Biochemist: The target is a transcriptional repressor from Chitinibacteraceae, possibly just one domain of it: MMSDHDVQSALTEVESICKQKSIQLTPIRKLAFSLLLTAPNGLKAYELLDKIKLQKSSATPPTAYRALDFLLEHGFAHKISKLNTFVACKHLCHHADTPSFLLICPCCQNVTEYDNESMNHSLIDALAASGFRLMEKEIEITATCPGCLTLGR

The starting design is a 69-residue minibinder: SRRRRRLLREAREMERYFPEFLADLIYAYLELRGRISPEERREVLRRILRMIREWLAEYEEVLAAIRRA

Predicted complex (target, then binder):
Amino acid sequence: MMSDHDVQSALTEVESICKQKSIQLTPIRKLAFSLLLTAPNGLKAYELLDKIKLQKSSATPPTAYRALDFLLEHGFAHKISKLNTFVACKHLCHHADTPSFLLICPCCQNVTEYDNESMNHSLIDALAASGFRLMEKEIEITATCPGCLTLGR
Amino acid sequence: SRRRRRLLREAREMERYFPEFLADLIYAYLELRGRISPEERREVLRRILRMIREWLAEYEEVLAAIRRA
């Protein structure tokens, strides 16, 4: 669970990135990002809409989807296909030429962003040696998390 | 005009994301339906229909605004 200070720090980082890239970070886009940050298992789109409505009761489903589209486009969020949920990106300065690994614990459903440069290069090199180019920007892996392993799961 | 171009972009974004919106709603219902009561299932369906109507209403408002721009 992130503190208000941690959420504000992440928001400040997103604001800085948006200023650098001349991208408009509207209040609704900031709110959507902060809501994803504070949801440890991520949010489905309708759950995000429900939370947005608590602060802006006039919000509609397009409001949520436009905000999500913005966050996905600029790398501020990831969609987890296996869970049909969205999570805030925790590694905002990730290299664009390597994928993000999303580790999904089957026991607790926690999502961990895993960034390992050696593994990325090994995967890319192995695929290239067989004549393939990795096109995925995000790779989902089901793996039991350290907490659940400690509990014997 | 700049207003008209903005509205056209908004319409295209809504059109592009509409299939994922519907898929999200379908998958949410399928995930829940075997785990909730008939009364709860009916309420989920009503909410899904409301969300679809809200999407269509906003889309039609954007299209109407484009025609006036």
């Amino acid at each position: 669970m992130m503190s208000d200070h941690d959420v504000q720090s992440a928001l400040t980082e997103v604001e800085s990135i948006c200023k650098q890239k001349s991208i408009q970070l509207t209040p609704i886009r900031k709110l959507a990002f902060s809501l994803l940050l504070t949801a440890p298992n991520g949010l489905k789109a309708y759950e995000l809409l429900d939370k947005i409505k608590l602060q802006k009761s006039s919000a509609t489903p397009p409001t949520a989807y436009r905000a999500l589209d913005f966050l996905l486009e600029h790398g501020f969020a990831h969609k987890i296909s296996k869970l049909n949920t969205f999570v805030a990106c925790k590694h905002l300065c990730h290299h664009a030429d390597t994928p993000s690994f999303l580790l999904i614990c089957p026991c607790c459903q926690n999502v961990t962003e895993y960034d390992n440069e050696s593994m990325n290069h090994s995967l890319i090199d192995a695929l290239a040696a067989s004549g393939f180019r990795l096109m995925e920007k995000e790779i989902e892996i089901t793996a039991t998390c350290p907490g659940c392993l400690t509990l014997g799961r | 005009s700049r207003r008209r171009r903005r509205l056209l972009r908004e319409a295209r974004e809504m059109e592009r994301y509409f299939p994922e919106f519907l898929a999200d709603l379908i998958y949410a219902y399928l995930e829940l339906r075997g785990r909730i009561s008939p009364e709860e299932r009916r309420e989920v369906l009503r909410r899904i229909l409301r969300m679809i109507r809200e999407w269509l209403a906003e889309y039609e408002e954007v299209l109407a605004a484009i025609r006036r721009a």

Where do they meet?

Structural biologist: Every structure and binding outcome here is computed, not measured. Two binder helices lie against a mostly helical site, where the target's Tyr46, Pro61, Pro62 and Tyr65 offer rings to pack against. Around them, the target's Lys44, Asp50, Arg66, Asp69 and Lys79 supply charges. The starting design is the current lead until a mutant outperforms it.

Biochemist: The first mutant has alanine in place of Arg16, aspartate in place of Glu54 and lysine in place of Glu58. What happens?

Structural biologist: Arg16 grazes target Asp69, Glu54 rests on target Pro61, and Glu58 engages target Thr60, Pro62 and Arg66. Predicted affinity is about the same. Of the new residues, only Lys58 holds a contact, against target Thr60. Binder Glu13 takes over the salt bridge to target Arg66, which may compensate.

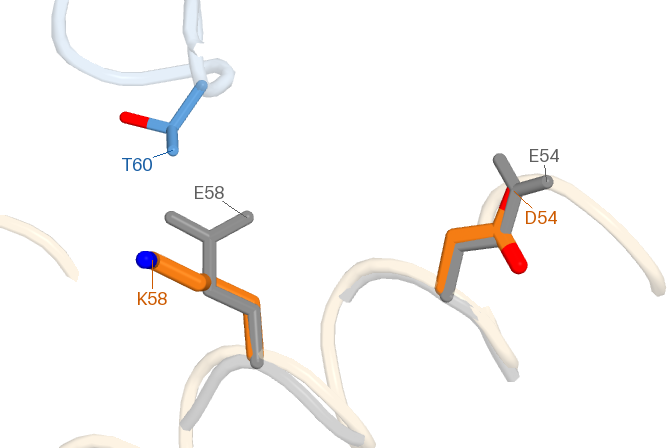
Lysine in place of Glu58 and aspartate in place of Glu54 near target Thr60, with old side chains overlaid in gray, new ones orange and the target blue. Dashes in these pictures mark polar contacts in a single prediction; the text counts only contacts that most of the models share.

Biochemist: And valine in place of Glu10?

Structural biologist: Glu10, on the first helix, forms a salt bridge with target Arg66. The modelled interaction holds steady. Valine hardly reaches the arginine, so that bridge seems dispensable here.

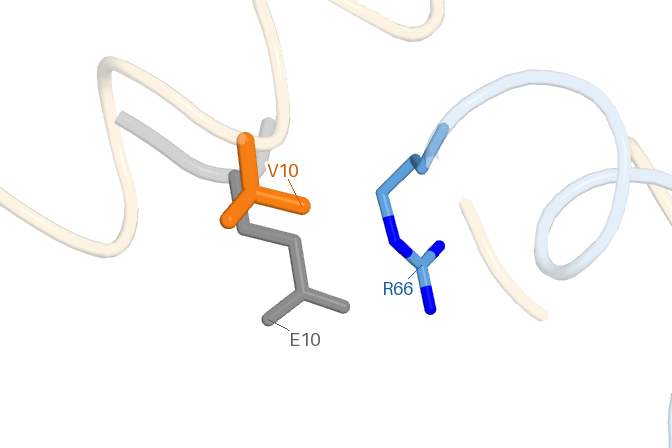
Valine in place of Glu10, beside target Arg66.

Biochemist: What about aspartate in place of Glu10 with glutamate in place of Tyr17?

Structural biologist: Glu10 pairs with target Arg66, while Tyr17 brushes target Tyr65 and Asp69. Predicted affinity falls sharply, and no reliable pose emerges. Glutamate may be repelled by target Asp69, though the two mutations aren't separated.

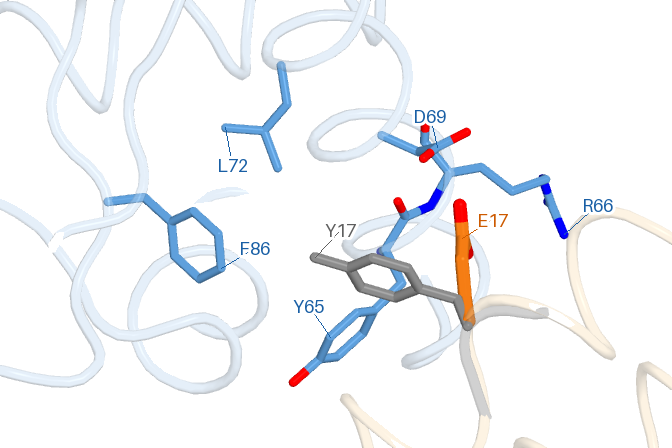
Glutamate in place of Tyr17, laid onto the lead's pose near target Tyr65, Arg66 and Asp69.

Biochemist: Tyrosine in place of Arg16, phenylalanine in place of Asp24 and tryptophan in place of Glu31?

Structural biologist: Arg16 lies near target Asp69, Asp24 hydrogen-bonds to target Tyr65 and pairs with target Lys79, and Glu31 pairs with target Lys44. This mutant underperforms badly in silico and cannot be placed with confidence. Three aromatic rings may be too bulky for these polar surroundings, and none can form a salt bridge.

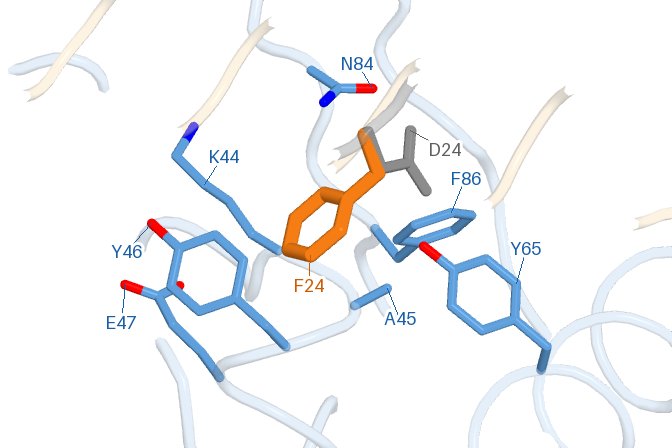
Phenylalanine in place of Asp24, laid onto the lead's pose among target Lys44, Tyr46 and Tyr65.

Biochemist: How about glutamine in place of Arg16, phenylalanine in place of Tyr17 and glutamate in place of Arg47?

Structural biologist: Arg16 and Tyr17 both skim target Asp69, and Arg47, on the second helix, bridges to target Asp50. Predicted affinity is lower, with the pose uncertain. An acid facing target Asp50 is one plausible cause.

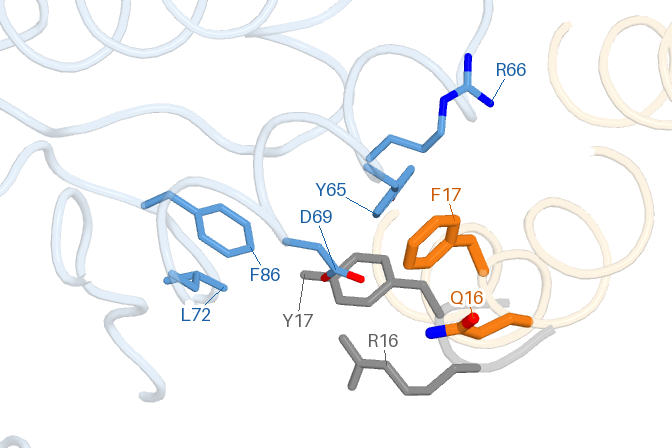
Phenylalanine in place of Tyr17 and glutamine in place of Arg16, with target Tyr65, Arg66 and Asp69.

Biochemist: What does isoleucine in place of Glu10 do?

Structural biologist: It replaces an acid paired with target Arg66, and predicted affinity hardly moves. Like valine, isoleucine makes only glancing contact there, again suggesting that the starting design can spare this charge.

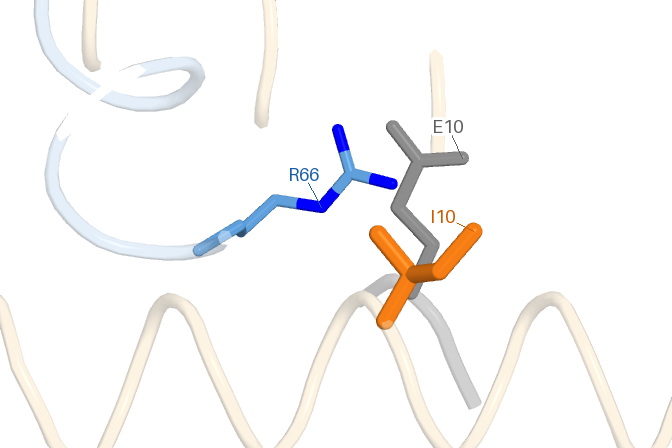
Isoleucine in place of Glu10, beside target Arg66.

Biochemist: And serine in place of both Ala28 and Glu58?

Structural biologist: Ala28 sits against target Tyr46, and Glu58 spans target Thr60, Pro62 and Arg66. The mutant roughly matches the current lead in silico. Ser28 touches target Lys44 and Tyr46, while Ser58 makes no lasting contact. Binder Glu13 and Tyr17 gain contact with target Arg66, perhaps offsetting the loss.

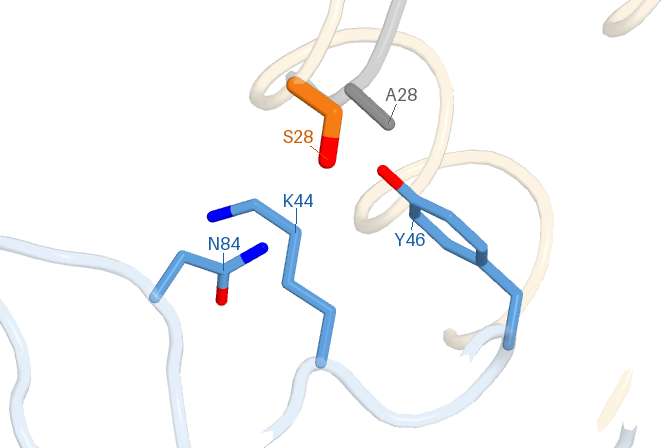
Serine in place of Ala28, with target Lys44, Tyr46 and Asn84.

Biochemist: Next is methionine in place of Phe21, glutamine in place of Glu31 and asparagine in place of Arg47.

Structural biologist: Phe21 lies on target Pro61 and Tyr65, while Glu31 and Arg47 pair with target Lys44 and Asp50, respectively. Predicted affinity is essentially unchanged. Methionine keeps only the tyrosine contact, and both salt bridges vanish, so neither appears essential. Binder Glu13 and Tyr17 again pick up target Arg66.

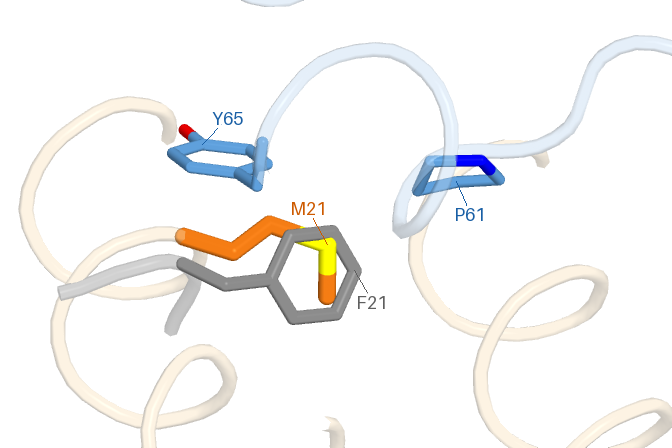
Methionine in place of Phe21, with target Pro61 and Tyr65.

Biochemist: What of threonine in place of both Glu20 and Glu54, with tyrosine in place of Phe21?

Structural biologist: Glu20 just reaches target Tyr65 and Lys79, Phe21 covers target Pro61 and Tyr65, and Glu54 meets that same proline. The modelled interaction is about as strong as before, although the binder shifts. Tyr21 retains both ring contacts, Thr20 leans on target Tyr65, and Thr54 disengages. Gains along the first helix may balance losses along the second.

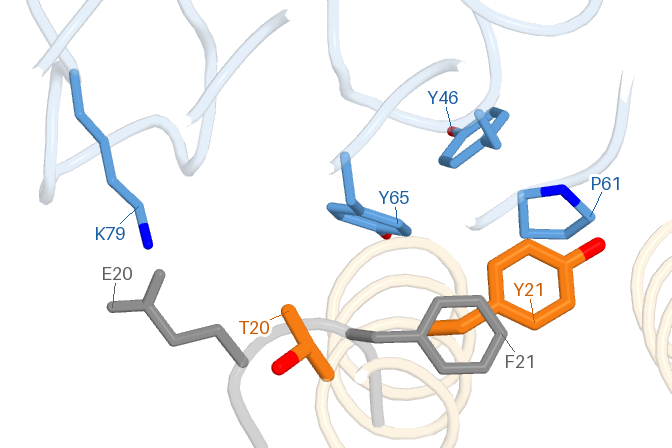
Tyrosine in place of Phe21 and threonine in place of Glu20, with target Pro61, Tyr65 and Lys79.

Biochemist: Arginine in place of Glu13, leucine in place of Arg16 and lysine in place of Glu54?

Structural biologist: Glu13 and Arg16 lightly touch target Arg66 and Asp69, respectively, and Glu54 rests on target Pro61. Predicted affinity is far lower. With no trustworthy pose, I can only suspect repulsion between the new positive charges and the target's Arg66 and Lys53.

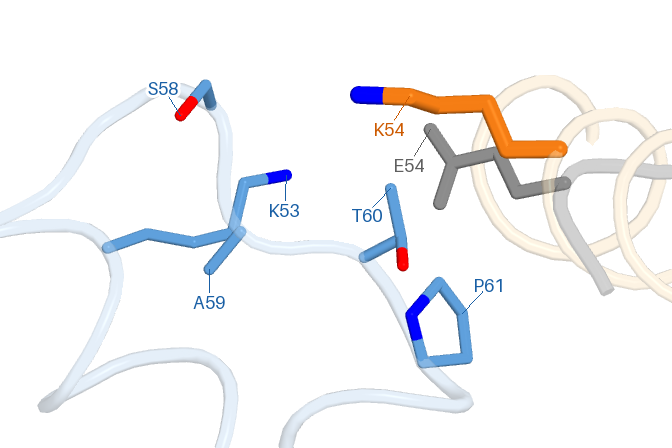
Lysine in place of Glu54, with target Lys53, Thr60 and Pro61.

Biochemist: And histidine in place of Tyr17?

Structural biologist: The tyrosine only brushes target Tyr65 and Asp69. Predicted affinity rises, making this mutant the current lead. His17 packs against both residues and hydrogen-bonds to the aspartate, although binder Glu31 loses its bridge to target Lys44. The smaller polar ring seems to settle more readily in this setting.

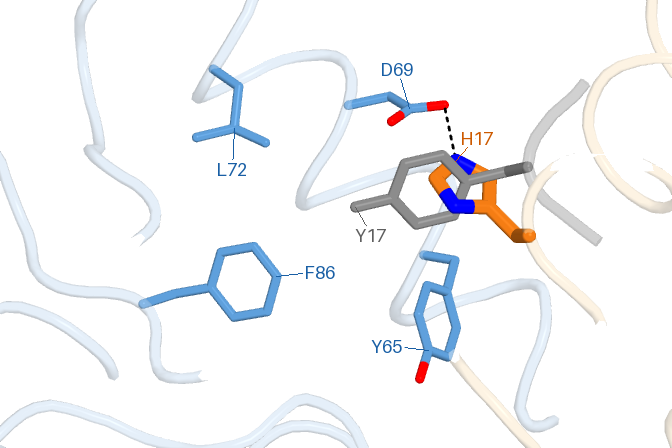
Histidine in place of Tyr17, with target Tyr65 and Asp69.

Biochemist: What about leucine in place of Ala28 and arginine in place of Glu31?

Structural biologist: Ala28 contacts target Tyr46, and Glu31 now scarcely reaches target Lys44. The modelled interaction gets stronger, so both mutations join His17 in the current lead. Leu28 lies against target Tyr46, and Arg31 grazes it. Binder Asp24 trades its hydrogen bond to target Tyr65 for a salt bridge to target Lys44. Fuller coverage of target Tyr46 may help, but neither mutation is tested alone.

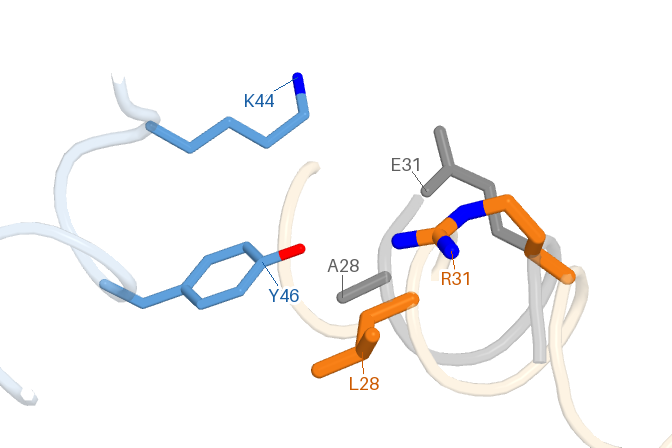
Leucine in place of Ala28 and arginine in place of Glu31, with target Lys44 and Tyr46.

Biochemist: Then methionine in place of Glu13, proline in place of Ala23 and threonine in place of the binder's Val62?

Structural biologist: In the current lead, Glu13 sits close to another acid, target Asp69, while the other two have no stable target contact. The mutant outperforms that lead in silico, and all three mutations carry forward. Met13 packs against target Tyr65 and Arg66; Pro23 and Thr62 stay off the interface. Exchanging charge repulsion for packing is a plausible explanation, though methionine's share isn't isolated.

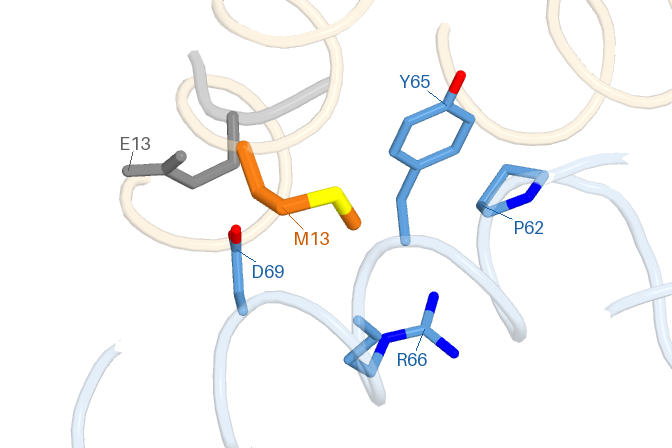
Methionine in place of Glu13, with target Tyr65, Arg66 and Asp69.

Biochemist: How does lysine in place of Met13 fare, together with tyrosine in place of His17?

Structural biologist: Met13 lies across target Tyr65 and Arg66, and His17 engages target Tyr65 and Asp69. The modelled interaction gets weaker. Tyr17 now makes the same contacts as histidine, hydrogen bond included, so that bond isn't unique to histidine. Lys13 gains a salt bridge to target Asp69 but gives up methionine's packing, which may be the cost.

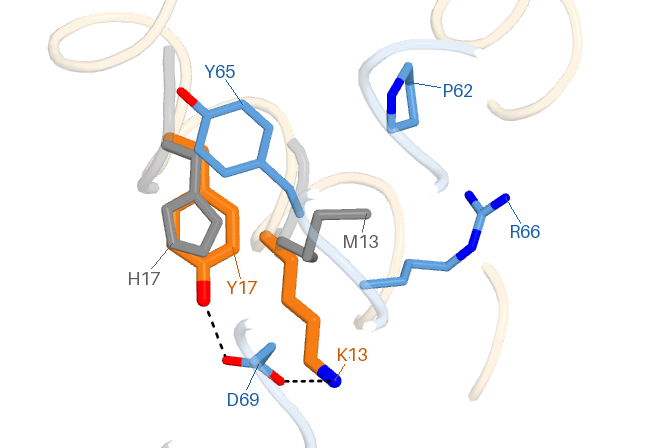
Tyrosine in place of His17 and lysine in place of Met13, with target Tyr65, Arg66 and Asp69.

Biochemist: Glutamine in place of Glu10 and alanine in place of Leu25?

Structural biologist: Glu10 now both packs and pairs with target Arg66, and Leu25 rests on target Tyr46. Predicted affinity falls steeply. Gln10 hardly touches the arginine, Ala25 loses the tyrosine, and binder His17 stops packing against target Asp69. Earlier tolerance at position 10 points toward the missing leucine, although Glu10 may matter more in this lead.

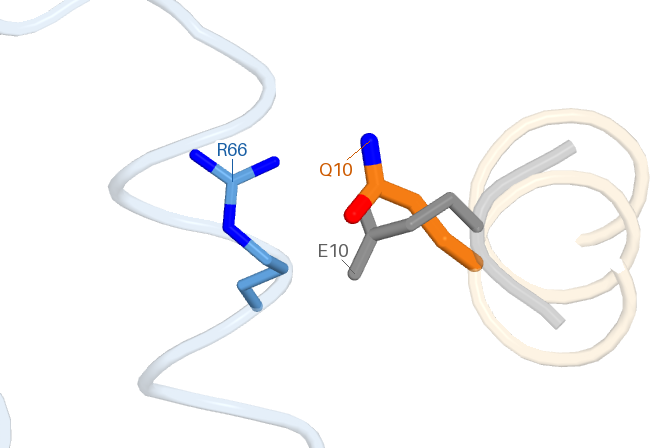
Glutamine in place of Glu10, beside target Arg66.

Biochemist: And arginine in place of Leu25?

Structural biologist: Leu25 sits against target Tyr46. This mutant underperforms by a wide margin in silico. Arginine still reaches that ring, but binder Leu28 loses it, and binder Asp24 loses target Lys44. A long, charged side chain probably disrupts a patch that suits leucine.

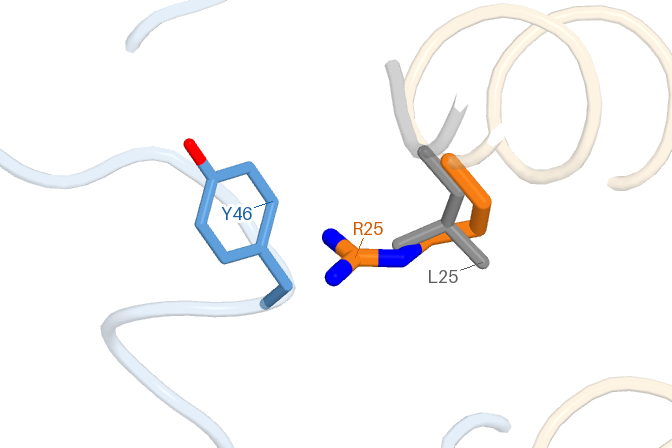
Arginine in place of Leu25, beside target Tyr46.

Biochemist: Which design comes out best overall?

Structural biologist: The one carrying Met13, His17, Pro23, Leu28, Arg31 and Thr62: SRRRRRLLREARMMERHFPEFLPDLIYLYLRLRGRISPEERREVLRRILRMIREWLAEYEETLAAIRRA

Its predicted affinity is far higher than the starting design's, and its interface is modelled with confidence.

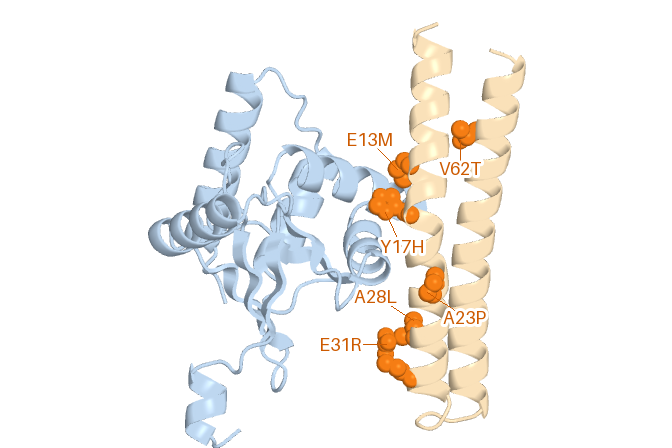
The whole final complex, with the target pale blue, the binder pale orange and side chains that differ from the start as orange spheres.

Biochemist: So what does this target want from a binder?

Structural biologist: The predictions favor nonpolar cover for the target's two tyrosines at this site: binder Leu25 and Leu28 on Tyr46, and binder Met13, Phe21 and Trp55 on Tyr65. They also favor histidine at binder position 17, hydrogen-bonding to target Asp69. Single mutations support His17 and Leu25, whereas Met13 and Leu28 arrive with other changes. Binder Met14, Met51 and Trp55 cover the target's prolines but are never varied.

Around that core, the best design matches charges: binder Glu10 and Glu58 with target Arg66, Arg16 with target Asp69, Glu20 with target Lys79, Asp24 with target Lys44, and Arg47 with target Asp50. Several salt bridges can be removed from the starting design at little predicted cost.

The predictions argue against arginine at binder position 25. Less certainly, because the mutations come in groups, they disfavor alanine there, acids at 17 or 47, positive charges at 13 or 54, and aromatic rings at 16, 24 and 31 together.